# Editing a nanobody against a Clostridium perfringens PemK/MazF family toxin

Target, a type II toxin-antitoxin system PemK/MazF family toxin from Clostridium perfringens: MARKIDTRFKRGDVLLIDLGQEVKGSEQKGKRPCVVISNNRGNGFSPVLTVLSITSQQKAAIPTHVEIEKSLENGLTYDKSLVLAEQVRTISKERVIRKFGTLSEDDMQKVDKAIMKSLFN

Starting binder, a nanobody (VHH) of 119 residues: QVQLVESGGGLVQAGGTLKLSCAASGSTSSILFMAWYRQAPGKQRELVASISSAGYTLYADSVKGRFTISKDNAENTLYLRMNSLKPEDTAVYYCKAILFRGSTLESYWGQGTQVTVSS

Structure prediction before any mutation:
């Protein structure tokens, strides 16, 4: 029997996610916007998503922090936000509260570059 | 949970072409990045090329313009097409896959395939 594909979530989606209150170090906590970075094959079949936290807080300018501007497509509410490529979380789809929108292809390319530079140096 | 098997290595003359394959099996749907590394005798293992699930690629300077990384998502197979091979490309080539479980990075390696480039 073929598995039913879950079409709710795609790579680049901006979701409001309950990360919980118990976090380690400088990890983000609480209800946060996050961007889906897991591939769409996994997004369709897995009960989990891999995400990066998004913050409106000012952070140090380092290669793993990607600045994005709000848009109608991404649904972010602050004029400028920061994707934290070093704060990778795999979370249950049950933690997703709602979808804000989707990052542009250009913004996702910046995110991929930040992740790959961090992982592969 | 992920197994990687490289193939396609061998002996080739300088200026020649080889195509390496890396077949991934197991829990492959969570793989976010794949890469080729190589290790020449007496040297440290070094990145050759990497590819994201969206197709963004990164190459070592020493192979830019000669090597092409690609991925067949339907077959869960990573490729490295190597053109204009040089004796200094002689190495064991390893496939790597990266996935995240929670906040934990997990990486998986293949056993490697030997590439020997004769002058």
């Amino acid at each position: 029997m073929a598995r039913k594909i879950d079409t709710r979530f795609k790579r680049g989606d901006v979701l409001l996610i309950d990360l919980g209150q118990e976090v380690k170090g400088s990890e983000q906590k609480g209800k946060r916007p996050c961007v889906v970075i897991s591939n769409n094959r996994g997004n369709g079949f897995s009960p989990v998503l891999t995400v990066l936290s998004i913050t409106s807080q000012q952070k140090a300018a380092i290669p793993t922090h990607v600045e994005i501007e709000k848009s109608l497509e991404n649904g972010l509410t602050y004029d400028k936000s920061l994707v934290l490529a070093e704060q990778v979380r795999t979370i249950s789809k049950e933690r997703v509260i709602r979808k804000f929108g989707t990052l542009s292809e250009d913004d996702m390319q910046k995110v991929d570059k930040a992740i790959m530079k961090s992982l592969f140096n | 949970q992920v197994q990687l098997v490289e193939s396609g290595g061998g002996l080739v003359q300088a200026g020649g072409t080889l195509k390496l394959s890396c077949a991934a099996s197991g829990s492959t749907s969570s793989i976010l990045f794949m890469a080729w590394y190589r290790q020449a005798p007496g040297k440290q293992r070094e990145l050759v090329a990497s590819i994201s699930s969206a197709g963004y690629t990164l190459y070592a300077d020493s192979v830019k313009g000669r090597f092409t990384i690609s991925k067949d998502n339907a077959e869960n197979t990573l490729y490295l097409r190597m053109n204009s091979l040089k004796p200094e490309d002689t190495a064991v080539y390893y496939c790597k896959a990266i996935l995240f479980r929670g906040s934990t990075l997990e990486s998986y390696w293949g056993q490697g395939t030997q590439v020997t480039v004769s002058s």

The site centred on a helical stretch of the target bearing polar Asp112 and Lys113 and hydrophobic Ile115, Met116, Leu119 and Phe120, which the binder met with all three CDRs and a framework residue. The binder's CDR1 also reached target loop residues Ile37, Ser38 and Asn39, its framework hydrogen-bonded to Arg41, and its CDR3 lay against strand residues Val88 and Thr90.

All structures and binding effects were computed, and none was measured. Each trial was built on the template, meaning the best design up to that point. Numbering runs sequentially along each chain and follows no antibody scheme.

## Trial 1: S53P

Binder Ser53, in CDR2, rested against target Asn39. When S53P was tried, predicted binding rose, and the variant became the template. Pro53 lay against target Arg11 instead. Binder Ser52 gained packing with target Asp112, while binder Tyr56 lost it. Proline restricts the backbone and may have held CDR2 in a shape suited to the site.

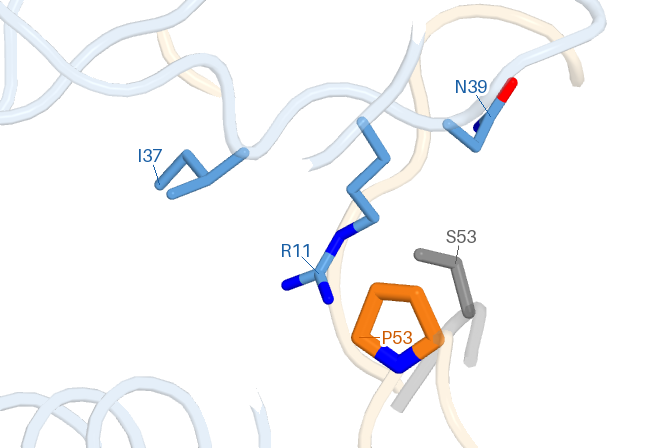
S53P with target Arg11, Ile37 and Asn39, showing the old side chain in gray, the new one in orange and target residues in blue. These views use one predicted model apiece and draw its polar contacts as dashes; the discussion ignores those that don't recur across predictions.

## Trial 2: S50R+S103G

Binder Ser50 (CDR2) contacted target Phe120, and binder Ser103 (CDR3) grazed target Val88. Relative to the template, S50R+S103G weakened the predicted association and was discarded. The variant could not be placed reliably on the target. A long, charged arginine may have fitted poorly beside Phe120, or glycine may have loosened CDR3.

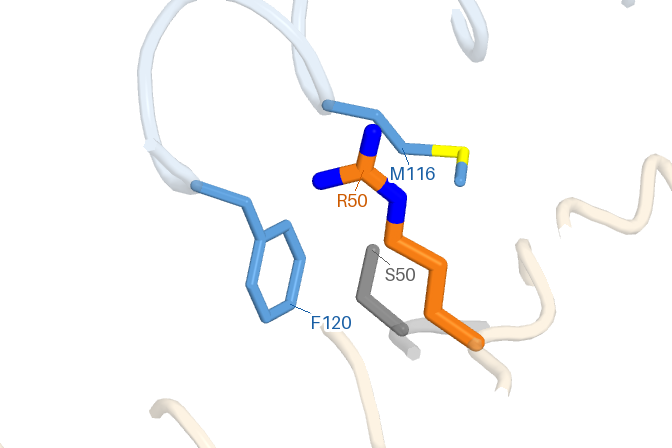
S50R with target Met116 and Phe120.

## Trial 3: A54E+G102F

Binder Ala54 (CDR2) lightly touched target Arg11 and Asp112, and binder Gly102 (CDR3) made a backbone-to-backbone hydrogen bond with target Thr90. Together, the edits had a roughly neutral influence on predicted binding and were not kept. Glu54 lay against the oppositely charged Arg11, while Phe102 only brushed Thr90 and lacked the hydrogen bond. The changes may have offset each other, or both may have mattered little.

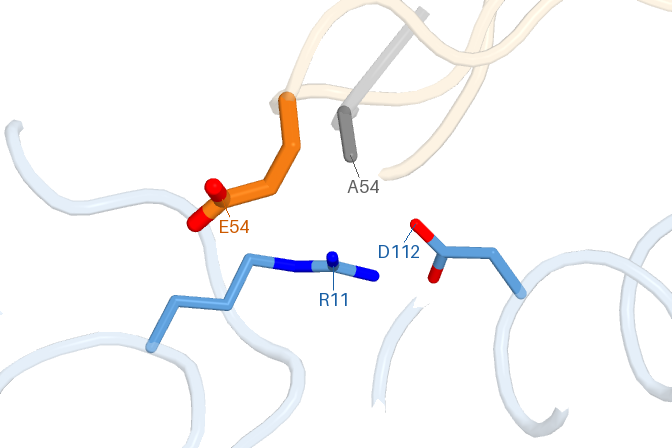
A54E with target Arg11 and Asp112.

## Trial 4: F33N

Binder Phe33, in CDR1, sat against target Ile115, Met116, Leu119 and Phe120. The result for F33N was that predicted binding deteriorated sharply, so the template stood. No dependable binding arrangement emerged. A small polar amide probably could not replace an aromatic ring in covering this hydrophobic patch.

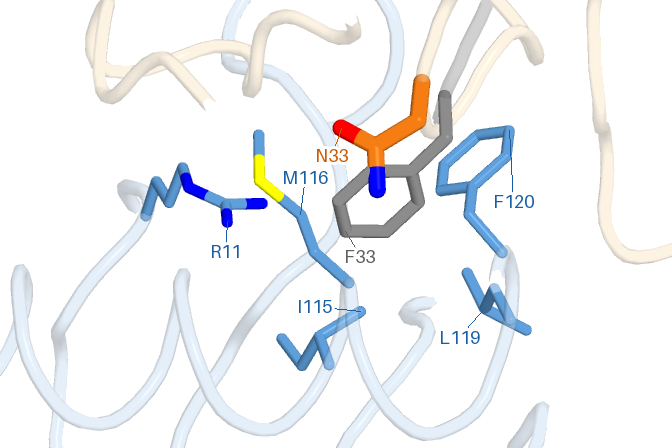
F33N with target Arg11, Ile115, Met116, Leu119 and Phe120.

## Trial 5: P53S+I98F

Binder Pro53 contacted target Arg11, and binder Ile98 (CDR3) contacted target Leu119 and Phe120. In predicted binding, P53S+I98F against the template gave the advantage to the template, which was retained. Ser53 only skimmed target Arg11 and Asn39, and binder Tyr56 regained target Asp112. Phe98 kept Phe120 but lost Leu119. Undoing the proline probably contributed, given trial 1, so the effect of Phe98 remained unclear.

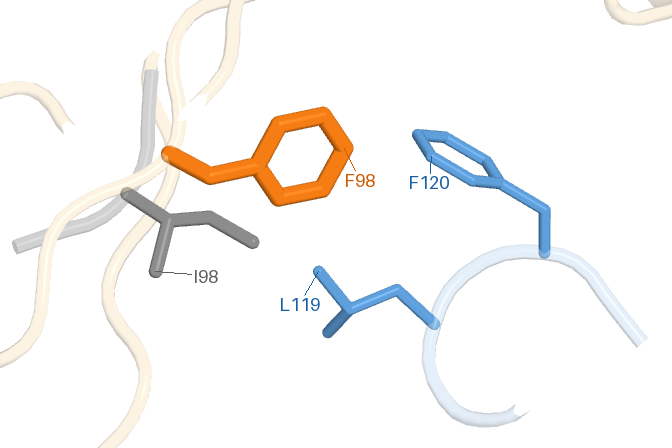
I98F with target Leu119 and Phe120.

## Trial 6: L32V

Binder Leu32, in CDR1, leaned on target Ile37 and Ser38. With L32V in place, predicted binding stayed about level, and the edit was not adopted. The shorter valine made only slight contact with Ile37, suggesting that close packing here contributed little.

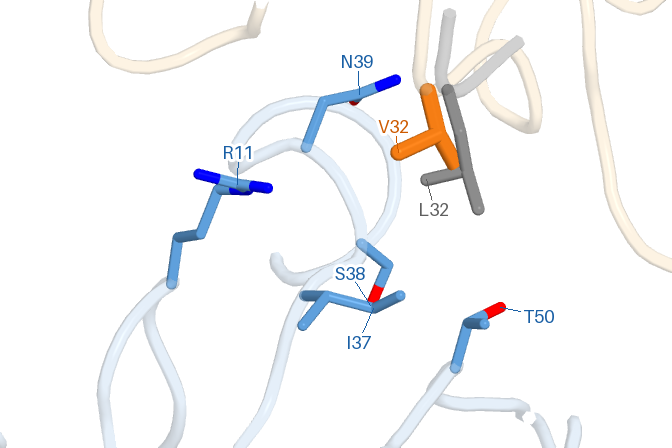
L32V with target Arg11, Ile37, Ser38, Asn39 and Thr50.

## Trial 7: S50W+G102Q

Binder Ser50 touched target Phe120, and binder Gly102 was hydrogen-bonded to the backbone of target Thr90. When S50W+G102Q was tried, modelled binding dropped, and the pair was set aside.

Trp50 reached target Asp112, Met116 and Phe120, but binder Phe33 and Tyr56 both lost Met116. Gln102 scarcely met Thr90, and binder Phe100 gave up target Leu119 while gaining target Thr50 and Arg89. The bulky indole may have displaced useful neighbours, although its effect was not isolated.

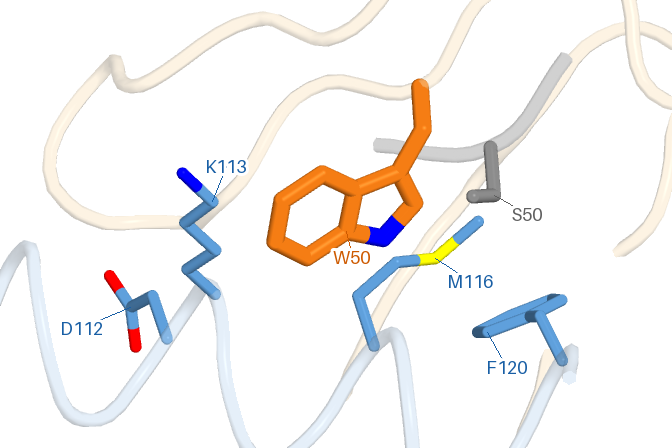
S50W with target Asp112, Lys113, Met116 and Phe120.

## Trial 8: F100N

Binder Phe100, in CDR3, lay against target Val88 and Leu119, with its backbone hydrogen-bonded to target Thr90. Relative to the template, F100N did not appreciably alter the predicted association and was not carried forward. Asn100 contacted target Thr50 and hydrogen-bonded to both it and Thr90, while binder Gly102 lost its backbone bond to Thr90. The new polar contacts may have compensated for the lost aromatic packing.

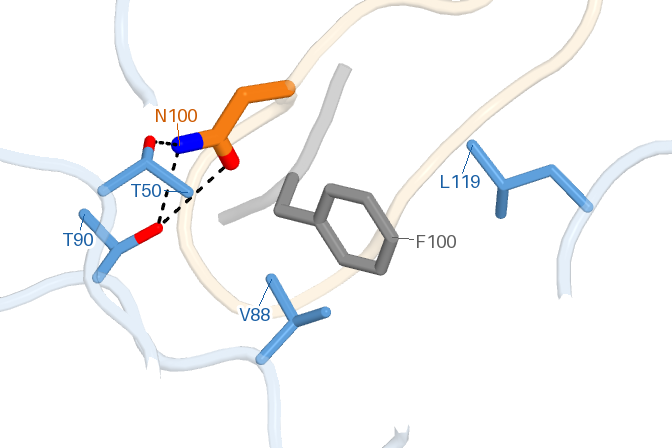
F100N with target Thr50, Val88, Thr90 and Leu119.

## Trial 9: F33E+L58V

Binder Phe33 covered target Ile115, Met116, Leu119 and Phe120, whereas binder Leu58 (CDR2) was by then only marginally in touch with Met116. The paired edits strongly disfavored predicted binding and were dropped. The modelled placement of the binder was uncertain. Burying a carboxylate against hydrophobic residues is costly, and trial 4 made Glu33 the likelier cause, though Val58 may have contributed.

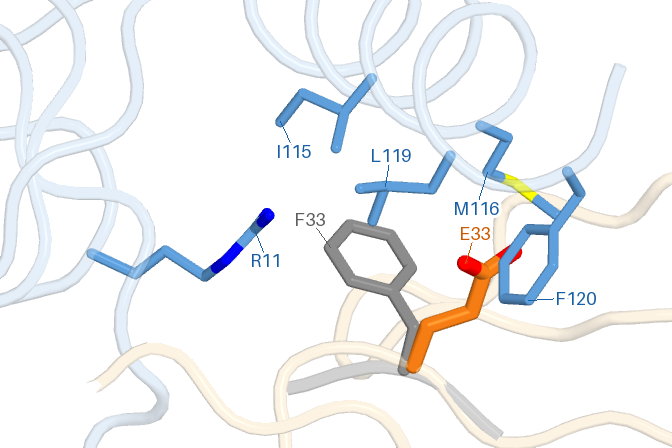
F33E, with the variant laid onto the earlier design's pose, beside target Arg11, Ile115, Met116, Leu119 and Phe120.

## Trial 10: L32M

Binder Leu32 contacted the target loop at Ile37 and Ser38. The finding for L32M was that predicted binding held about steady, and leucine was retained. Met32 met the same target residues. Together with trial 6, this suggested that the position tolerated hydrophobic side chains of different shapes.

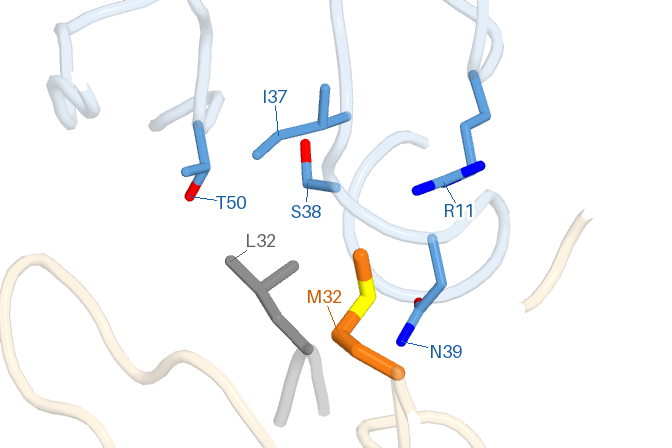
L32M with target Arg11, Ile37, Ser38, Asn39 and Thr50.

## Trial 11: G102R

Binder Gly102 paired its backbone with that of target Thr90. Comparing G102R with the template gave the predicted advantage to the variant, which became the new template.

Arg102 made no persistent target contact, and binder Phe100 lost target Leu119. In CDR2, however, binder Ala54 settled against target Met108 and Gln109 and formed a backbone hydrogen bond to Gln109. The binder may have shifted toward the helix, but the contacts did not explain why arginine would cause this.

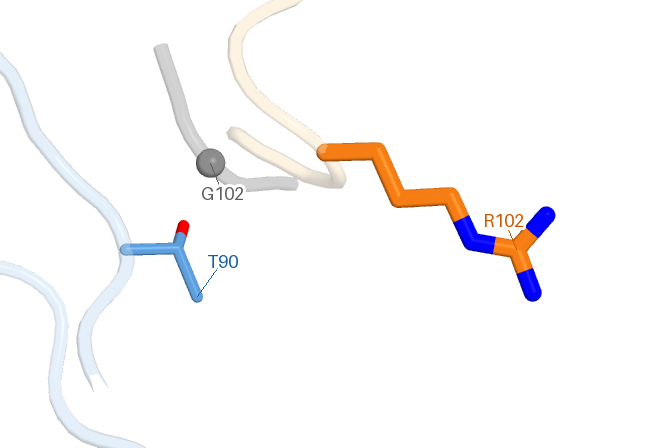
G102R with target Thr90.

## Trial 12: A35V+I98W

Binder Ala35 (CDR1) touched target Phe120, and binder Ile98 touched target Leu119 and Phe120. With A35V+I98W in place, predicted binding rose substantially, and both edits entered the template.

Val35 and Trp98 kept the same partners with larger hydrophobic side chains. Binder Phe33 also gained contact with target Asp112, binder Tyr56 with target Gln109, and binder Leu58 with target Phe120. The added bulk probably filled space around Leu119 and Phe120, but neither edit could be credited alone.

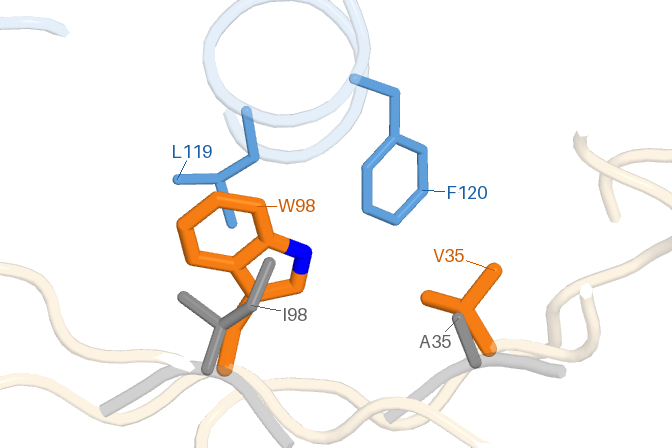
A35V+I98W with target Leu119 and Phe120.

## Trial 13: I31T

Binder Ile31, in CDR1, hydrogen-bonded through its backbone to target Asn39. When I31T was tried, predicted binding dropped steeply, and the template was kept.

Thr31 hydrogen-bonded to the backbone of target Ile37 and Asn39, and binder Ser30 gained a backbone bond to Asn39. However, binder Thr28 lost its hydrogen bond to target Arg41, binder Ser29 lost its packing there, and binder Leu32 left Ile37. The new hydroxyl may have drawn CDR1 out of a more favorable arrangement.

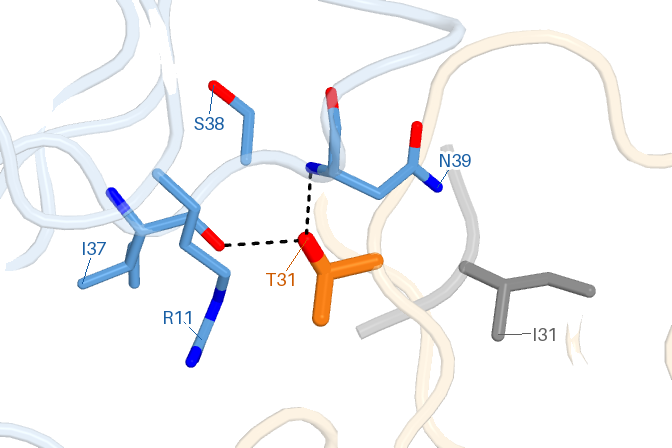
I31T with target Arg11, Ile37, Ser38 and Asn39.

## Trial 14: A54G

Binder Ala54 now nestled against target Met108 and Gln109, with backbone hydrogen bonds to Gln109 and Asp112. Relative to the template, A54G greatly weakened the predicted association and was rejected.

Gly54 merely grazed target Arg11. The contacts gained in trial 12 by binder Phe33, Tyr56 and Leu58 also disappeared. Removing the methyl group and freeing the backbone probably unseated CDR2 from the helix.

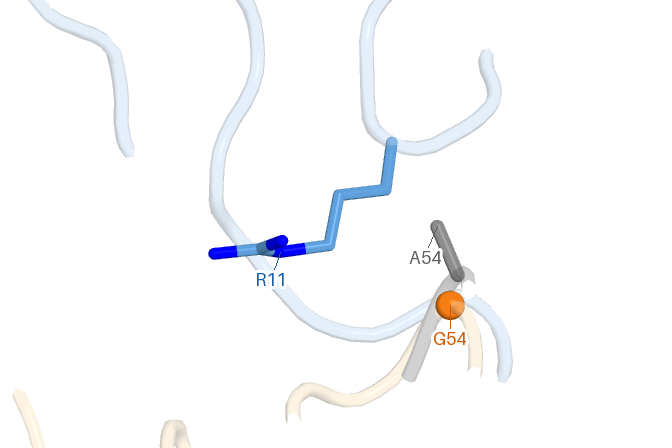
A54G, with the old binder laid onto the new pose, beside target Arg11.

## Trial 15: P53T

Binder Pro53 rested against target Arg11. Within CDR2, P53T strongly disfavored predicted binding, so proline stayed. The variant had no well-defined position on the target. In line with the serine variants, this suggested that a small hydroxyl-bearing residue could not supply the ring's packing or backbone restraint.

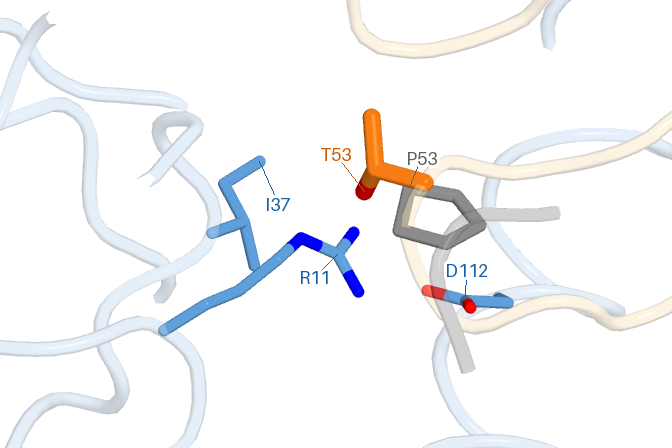
P53T, with the variant laid onto the earlier design's pose, beside target Arg11, Ile37 and Asp112.

## Trial 16: F100Q

Binder Phe100 now lay across target strand residues Thr50, Val88, Arg89 and Thr90. The outcome for F100Q was that predicted binding deteriorated markedly, and the edit was discarded. No reliable bound structure was obtained. Because asparagine had been tolerated in trial 8, polarity alone was an unlikely explanation. The longer amide may have missed the threonine hydrogen bonds, or this later template may have depended more on the ring.

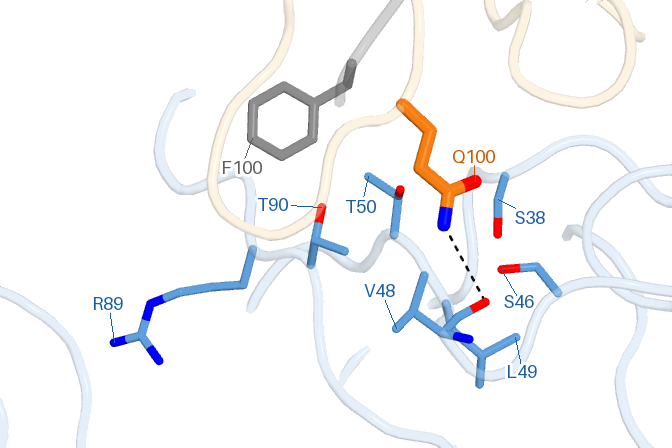
F100Q with target Ser38, Ser46, Val48, Leu49, Thr50, Arg89 and Thr90.

## Trial 17: S50R+L58N

Binder Ser50 contacted target Phe120, and binder Leu58 contacted target Met116 and Phe120. In predicted binding, S50R+L58N against the template gave a large advantage to the template, which remained unchanged.

Arg50 reached Met116 and Phe120, but Asn58 held no lasting target contact. Binder framework residue Leu47 lost Phe120, binder Phe33 lost target Asp112, and binder Tyr56 lost target Gln109. Crowding by arginine, removal of a hydrophobic leucine, or both may have disturbed the packing.

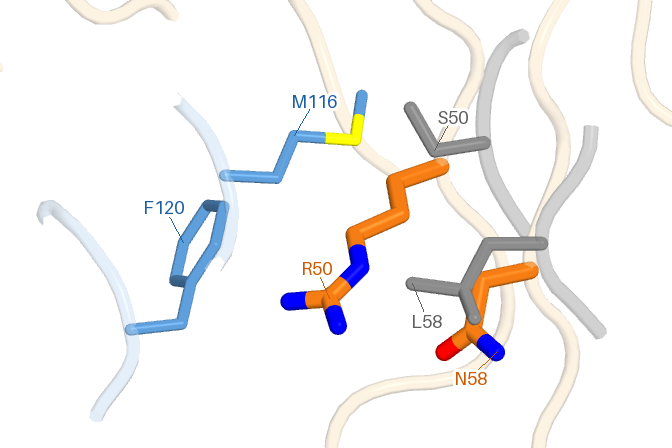
S50R+L58N with target Met116 and Phe120.

## Final design

The best design came from trial 12 and carried A35V+S53P+I98W+G102R. It was predicted to bind far better than the starting nanobody, with a confidently modelled interface.

Final sequence: QVQLVESGGGLVQAGGTLKLSCAASGSTSSILFMVWYRQAPGKQRELVASISPAGYTLYADSVKGRFTISKDNAENTLYLRMNSLKPEDTAVYYCKAWLFRRSTLESYWGQGTQVTVSS

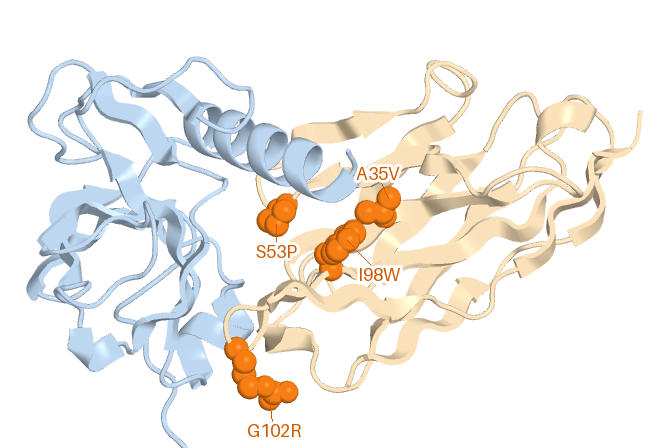
The whole final complex, with the target in pale blue, the binder in pale orange and side chains that differ from the start as orange spheres.

## What the predictions favored

The predictions favored hydrophobic cover for target Ile115, Met116, Leu119 and Phe120. Binder Phe33 was central, and Val35 and Trp98 were beneficial as a pair, with Leu47, Leu58 and Leu105 completing the surface. Polar or charged replacements at position 33 were disfavored. Every variant with arginine or tryptophan in place of the small Ser50 also fared worse, although each carried a second edit.

In the binder's CDR2, the models preferred rigid Pro53 against target Arg11 over serine or threonine. They preferred Ala54 over glycine beside target Met108 and Gln109, while binder Ser52 hydrogen-bonded to target Asp112. In CDR1, they favored Ile31 over threonine, apparently preserving the loop's contacts with target Asn39 and Arg41. Binder position 32 accepted leucine, valine or methionine.

Against the target strands, binder Phe100 was the safest choice, since asparagine was neutral in an earlier template and glutamine was strongly disfavored in the later one. Binder Arg102 was favored over glycine despite having no stable target partner. New contacts at an edited residue were no guarantee of better predicted binding, particularly when neighbouring residues lost theirs.